# Designing a minibinder for peptidyl-prolyl cis-trans isomerase C

Target, peptidyl-prolyl cis-trans isomerase C: MFGWNKKKKTASARHILVSDREQCEALKAVIEAGADFAEVAKQHSTCPSGKNGGDLGSFRERQMVKEFNDVVFSAELHKVHGPVKTQFGYHLIEITERSTDK

Starting binder: DLIEVLVREVERFYLRVERFVNRYGRKSRRARREARRFKRQMDRMVDRANDIVDELLEDGEISEEEAEAVFEFFGAHFMNMSSLLLLVINAQ

Here is the predicted structure of the unmutated complex.
Amino acid sequence: MFGWNKKKKTASARHILVSDREQCEALKAVIEAGADFAEVAKQHSTCPSGKNGGDLGSFRERQMVKEFNDVVFSAELHKVHGPVKTQFGYHLIEITERSTDK
Amino acid sequence: DLIEVLVREVERFYLRVERFVNRYGRKSRRARREARRFKRQMDRMVDRANDIVDELLEDGEISEEEAEAVFEFFGAHFMNMSSLLLLVINAQ
């Protein structure tokens, strides 16, 4: 039967989480102007991953909350996306690897 | 039923991960190995959860709304677990 042998999709990403949308947009602008994503994450992210530059490692499709997942599995690699609203607040997301792209 | 069992499994696993991360001390190879084992268990749990929910949805046993609520619950737990485990895996 079609579909039951479909491969599982995976991706790797890093993110920055803040509670304020305007702060999220300001941080995005600073990163786009040349600030280091990992350093901004260490200084500003409210997620524990911020202590490691926002790195979430690799994960499966639908492992993360929907809004985050949808960006990671559709958007352009190696670019900063956001603000992305989730139940946690506002995210900046950079996709570093996706199984369907390699 | 199956969803309720899976929810309890994810909750119990999350508590084990949280307890483990709270106990890690200085950087050690043993702690990193344990964190990688937890990550592999989490990955298998994600695959199983996705398969179960997909089957129930295809069979009409749950609605799209119910599936979304379940995935939101799982996503919150798995995102938090990923963050915690990577702190140990990547500790200096």

All structures here are computed models, and all binding outcomes are predictions rather than measurements.

## Design 1

How does S82T alter the way the binder recognises the target?

Predicted recognition improves. On binder helix 3, threonine keeps serine's hydrogen bond to target Q63 and adds packing against target M64, although binder L86 loses contact with target G57. The extra methyl group probably supplies nonpolar contact without sacrificing the hydroxyl. S82T joins the baseline.

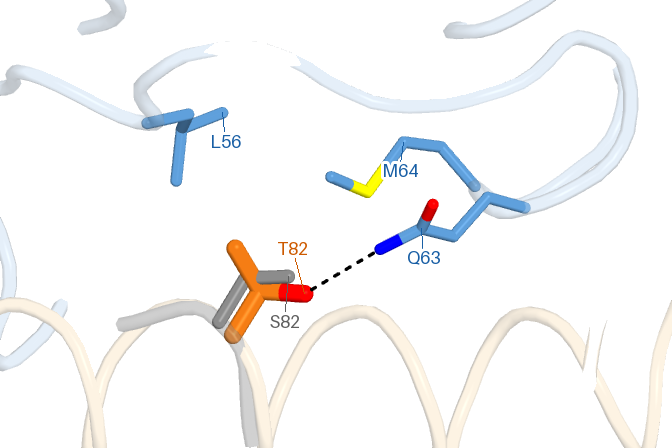
S82T beside target L56, Q63 and M64, with the old side chain gray, the new one orange and target residues blue. In every panel, a dashed line is a polar contact in that particular model; only those that persist from model to model count as bonds in the text.

## Design 2

Is binding enhanced by S83D?

No, predicted binding is essentially unaltered. S83 on helix 3 only grazes the target, whereas aspartate rests against target C47 and P48 and hydrogen-bonds to S49. The cost of taking a charge out of water may offset these gains. The baseline keeps serine.

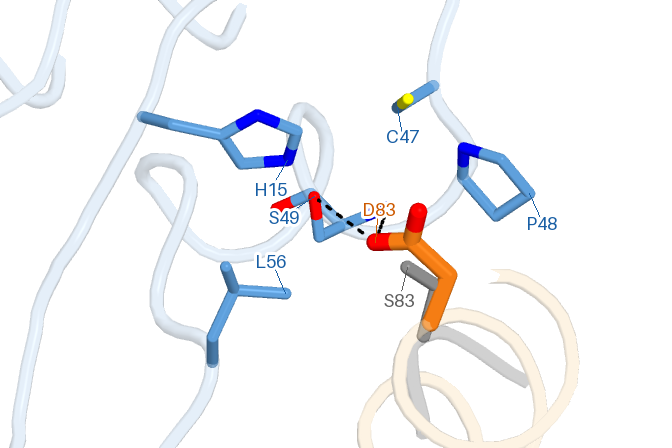
S83D with target H15, C47, P48, S49 and L56.

## Design 3

In the model, does L87F tighten or loosen the complex?

It loosens the modelled complex. Leucine on helix 3 lies against target P48 and K51, while phenylalanine retains only K51. The larger, flat ring may fit this patch less well. Leucine stays.

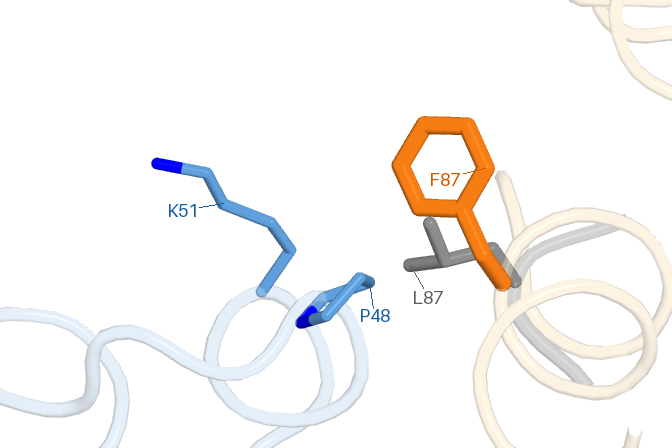
L87F near target P48 and K51.

## Design 4

Weaker or stronger: the binder with D47W?

Weaker, the model predicts. D47 on helix 2 touches target K8 and forms a salt bridge with target R60; tryptophan merely leans on R60. Binder D43 also loses its bridge to R60, and binder K39 its hydrogen bond to target S58, suggesting that the bulky ring disturbs its neighbours. The change is dropped.

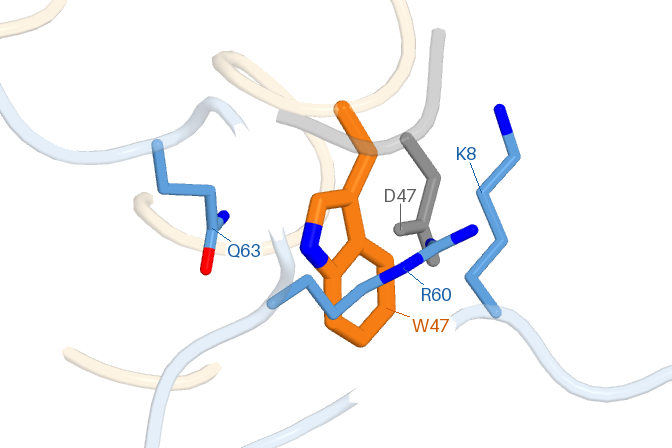
D47W with target K8, R60 and Q63.

## Design 5

What effect does L86Q have on affinity for the target?

Predicted affinity increases. Leucine on helix 3 contacts only target L56, while glutamine lies along D55, L56 and G57. Binder N90 also gains contact with target N52. An amide probably suits this partly polar stretch better than a hydrocarbon tip. The baseline becomes S82T+L86Q.

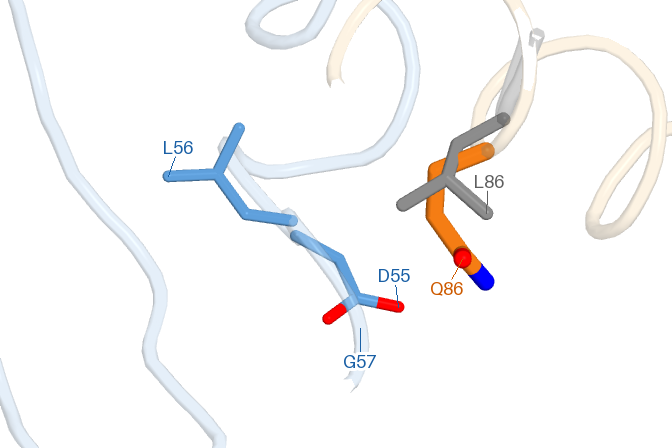
L86Q alongside target D55, L56 and G57.

## Design 6

How does A76G alter recognition of the target?

Predicted recognition is unchanged. Removing this helix 3 methyl group gives up packing against target F88, while the backbone of binder E72 gains a hydrogen bond to target Q87. The two may cancel out. The baseline is unchanged.

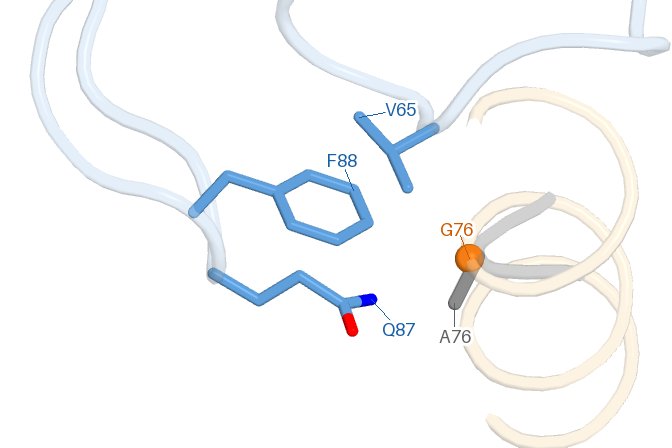
A76G near target V65, Q87 and F88.

## Design 7

Does D43E+N50Y+Q86H+L87K enhance binding?

No, predicted binding is greatly diminished. On binder helix 2, E43 loses the salt bridge to target R60, V46 loses its R60 contact, and Y50 hydrogen-bonds to the backbone of target R62 instead of E61. On helix 3, H86 adds hydrogen bonds to target D55 and G57, while K87 leaves target K51, perhaps through charge repulsion. No single change can be blamed, and none is kept.

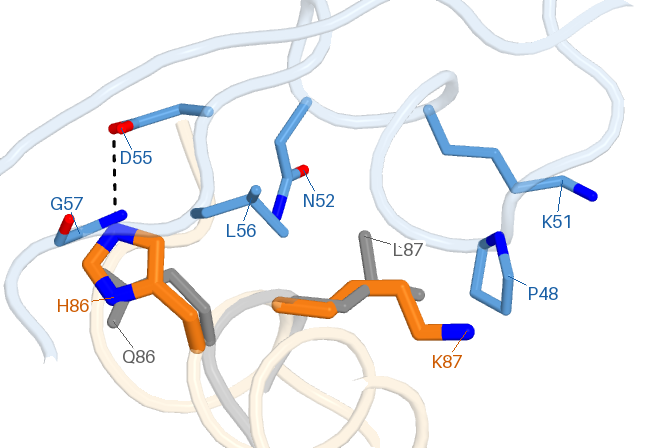
Q86H and L87K with target P48, K51, N52, D55, L56 and G57.

## Design 8

Does F71I tighten or loosen the modelled complex?

Neither; it is predicted to hold about as well. Isoleucine on helix 3 loses the ring's contact with target R62, and binder N50 loses its hydrogen bond to the backbone of target E61. Both contacts appear dispensable, though the baseline retains F71.

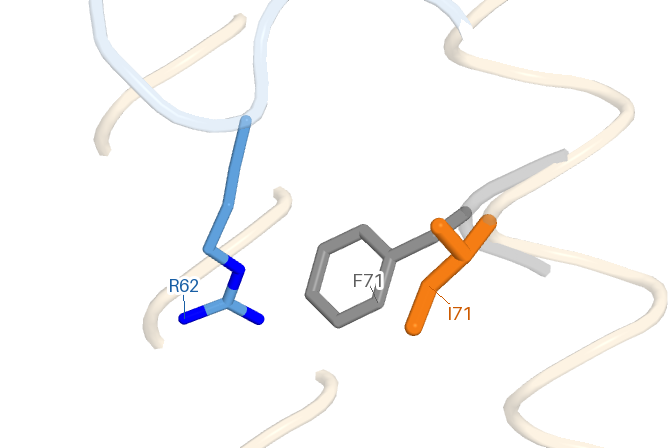
F71I beside target R62.

## Design 9

Is the binder weaker or stronger with E72Q?

Neither, in the prediction. Glutamate on helix 3 hydrogen-bonds to target Q87. Glutamine instead touches target V65 and K66 and hydrogen-bonds to E67 and the K66 backbone. This may be an even trade of polar partners, and E72 stays.

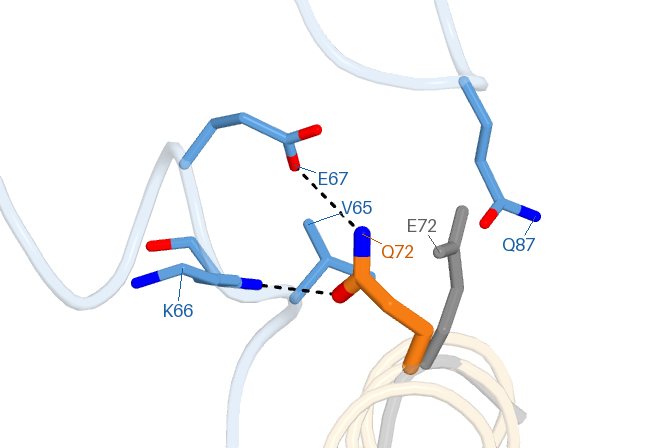
E72Q among target V65, K66, E67 and Q87.

## Design 10

How does D43E+E72K+Q86L+L87Y affect affinity?

Predicted affinity falls sharply. On binder helix 2, E43 exchanges the salt bridge with target R60 for a backbone hydrogen bond to target Q63, and V46 also loses R60. On helix 3, K72 touches target Q87 without the former hydrogen bond, L86 gives up target D55 and G57, and Y87 still meets target K51. Several losses may add up, including the reversal of L86Q. The baseline stands.

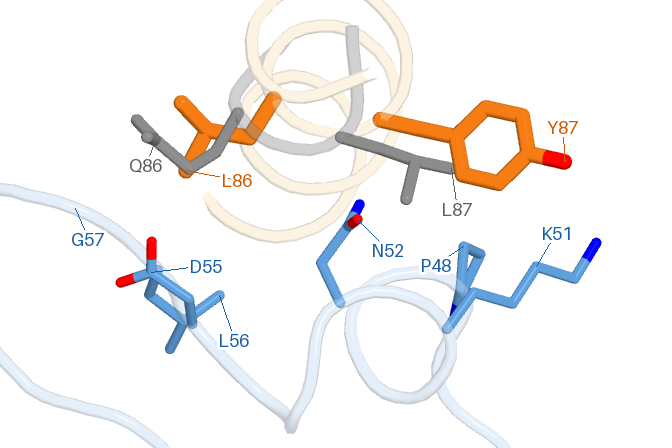
Q86L and L87Y with target P48, K51, N52, D55, L56 and G57.

## Design 11

What does T82V do to recognition of the target?

Predicted recognition worsens. Valine matches threonine's shape and preserves this helix 3 position's packing against target L56 and M64, but its side chain cannot hydrogen-bond to target Q63. The comparison suggests that the hydroxyl matters here. T82 remains.

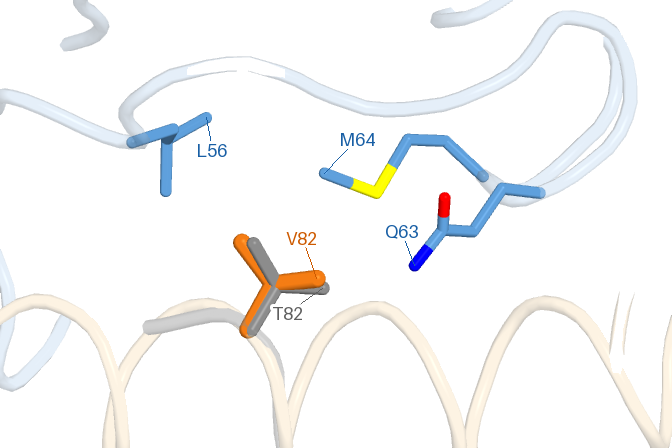
T82V beside target L56, Q63 and M64.

## Design 12

Is binding enhanced in the V46L variant?

No, predicted binding is diminished. Valine on helix 2 sits against target R60 and Q63, and leucine keeps only Q63. Binder N50, T82 and L87 each lose a contact too, so the longer side chain may shift how both helices sit. Valine is retained.

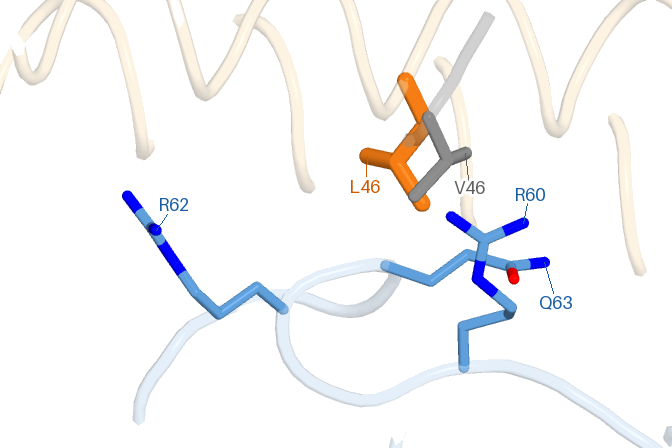
V46L near target R60, R62 and Q63.

## Design 13

In the model, is the complex tighter or looser with F74V?

Neither; it holds about the same. F74 on helix 3 only brushes target Q63, and valine makes no lasting target contact, so there is probably little to lose. The change is not carried forward.

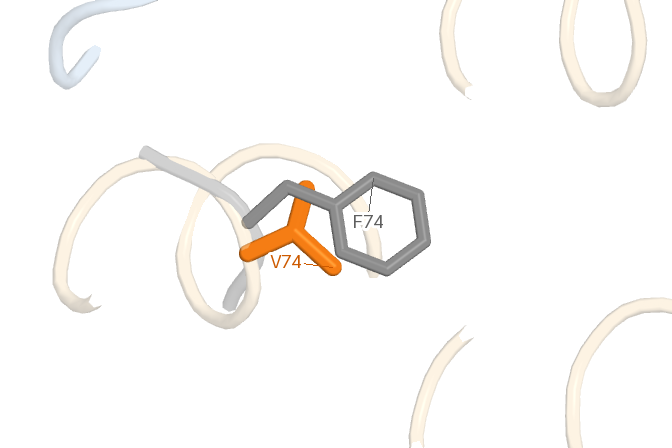
F74V, with no target residue close enough to be drawn.

## Design 14

Weaker or stronger: the binder with N80M?

Neither, according to the model. Asparagine on helix 3 rests against target F88, whereas methionine reaches target P48 instead. One contact seems to replace another of similar worth, and the baseline stands.

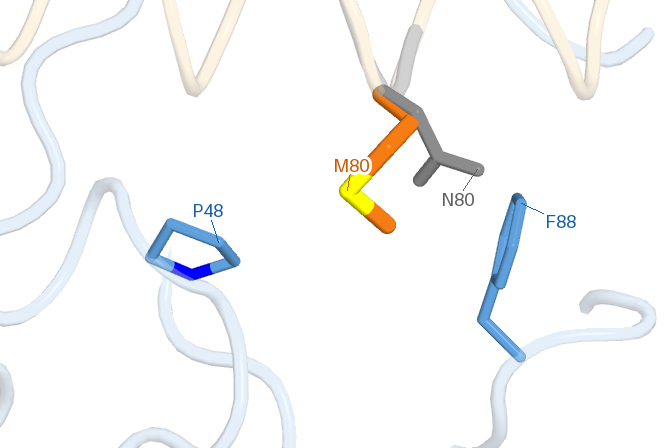
N80M with target P48 and F88.

## Design 15

What is the effect of A76L on affinity?

No discernible effect is predicted. Leucine on helix 3 keeps alanine's contact with target F88 and adds Q87. Since glycine is also neutral here, the position appears tolerant of size. Leucine is not adopted.

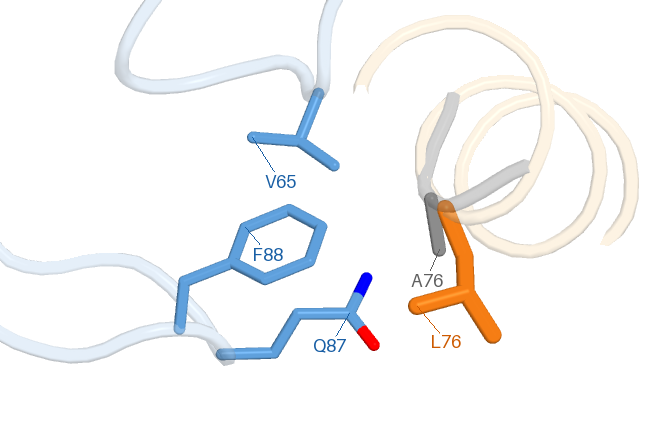
A76L near target V65, Q87 and F88.

## Design 16

How does F78R alter the way the target is recognised?

Predicted recognition worsens. Phenylalanine on helix 3 lies against target Q63. Arginine keeps that contact, reaches target M64, and hydrogen-bonds to Q63 and the S58 backbone. However, binder D43 and V46 both lose target R60, which the new positive charge may displace. F78 stays.

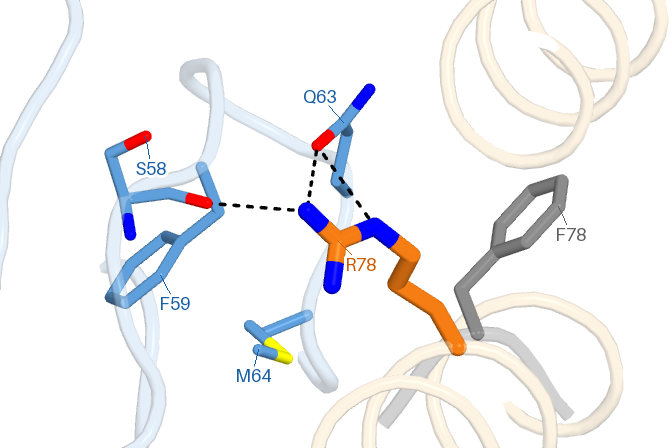
F78R among target S58, F59, Q63 and M64.

## Design 17

Does D47T enhance binding to the target?

No, predicted binding is much the same. Threonine on helix 2 loses contact with target K8 and replaces the salt bridge to target R60 with a hydrogen bond. A charge here seems optional, perhaps because binder D43 still pairs with R60, as it does not with D47W. The baseline is unchanged.

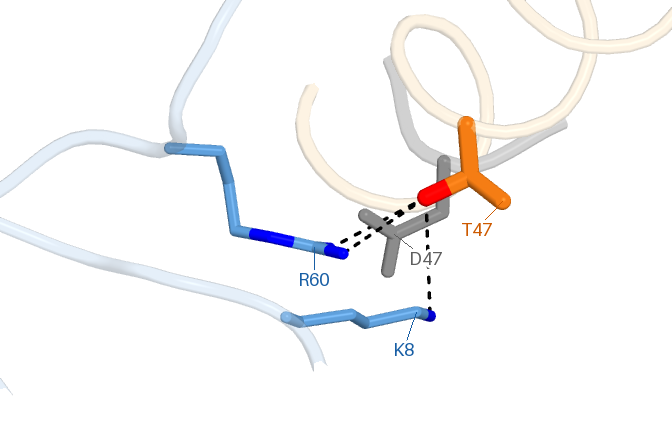
D47T beside target K8 and R60.

## Design 18

Does K39N+D43E+D47Q+N50R tighten or loosen the complex?

It greatly loosens the modelled complex. All four changes lie on binder helix 2. N39 loses the hydrogen bond to the backbone of target S58. E43 and Q47 still touch target R60, but neither forms a salt bridge with it, and E43 pairs with target K8 instead. R50 brings positive charge close to target R60 and R62. Poorer charge matching is a plausible cause, though no change is isolated. All are dropped.

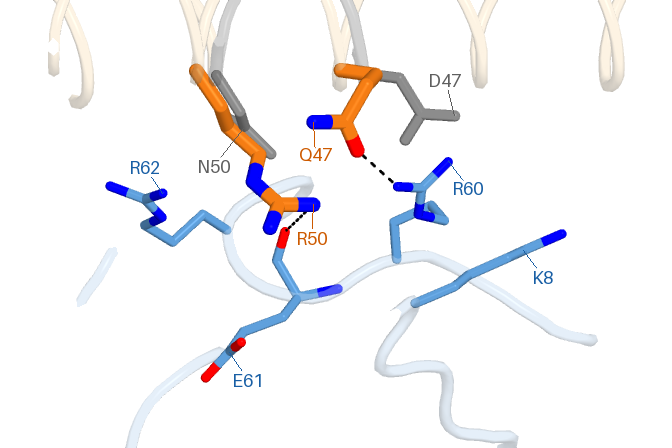
N50R and D47Q with target K8, R60, E61 and R62.

## Design 19

Is the binder weaker or stronger with D47E+I52T+A76G+N80K?

Stronger, the model predicts. On binder helix 2, E47 loses target K8 and the salt bridge to R60, while position 52 has no lasting target contact before or after. On helix 3, G76 gives up packing against target F88, and K80 touches F88 as asparagine does. The backbone of binder E72 gains a hydrogen bond to target Q87, and binder N50 switches from the backbone of target E61 to that of R62.

These contacts do not readily explain the gain, and A76G alone is neutral, so credit goes to the combination. All four changes join the baseline.

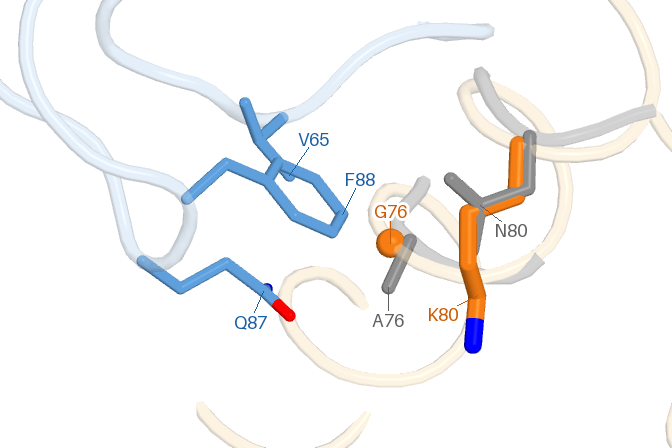
A76G and N80K near target V65, Q87 and F88.

## The best design

The best design overall carries D47E+I52T+A76G+N80K+S82T+L86Q and is predicted to bind far better than the starting binder, with a confidently modelled interface.

Its sequence: DLIEVLVREVERFYLRVERFVNRYGRKSRRARREARRFKRQMDRMVERANDTVDELLEDGEISEEEAEAVFEFFGGHFMKMTSLLQLVINAQ

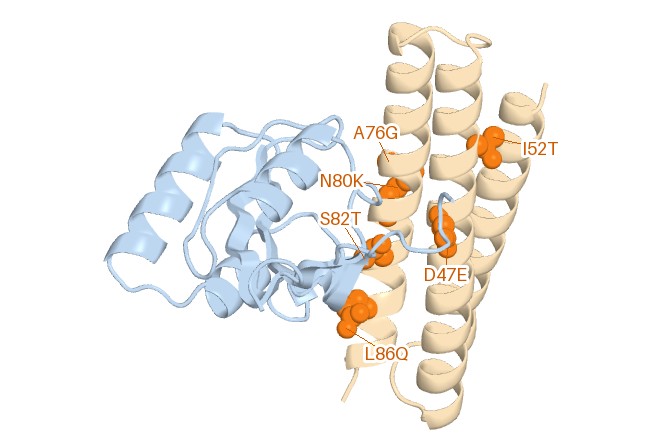
The whole final complex, with the target pale blue, the binder pale orange and side chains that differ from the start as orange spheres.

## What this target wants from a binder

On binder helix 2, the predictions favour acidic and compact side chains facing the target's basic patch. Binder D43 pairs with target K8 and R60, binder D54 pairs with target R62, and binder V46 fits against target R60 and Q63. Every design that loses the D43 salt bridge or the V46 contact with R60 fares worse, although D43 is never changed alone.

On helix 3, they favour threonine at 82, offering a hydroxyl to target Q63 and a methyl to M64, and glutamine at 86, along target L56 and G57. Phenylalanine is preferred over arginine at 78, and leucine over phenylalanine at 87. Binder M79 nestles among target M64, F68, F88 and H91 and looks like a hydrophobic anchor, though no change tests it. Binder positions 71, 72, 74, 76, 80 and 83 tolerate the single changes tried.

The predictions argue against extra bulk at binder position 46, a large ring at 47 or 87, losing the hydroxyl at 82, and probably new positive charge near target R60. Added hydrogen bonds are no guarantee of better predicted binding, especially when the contacts around target R60 give way.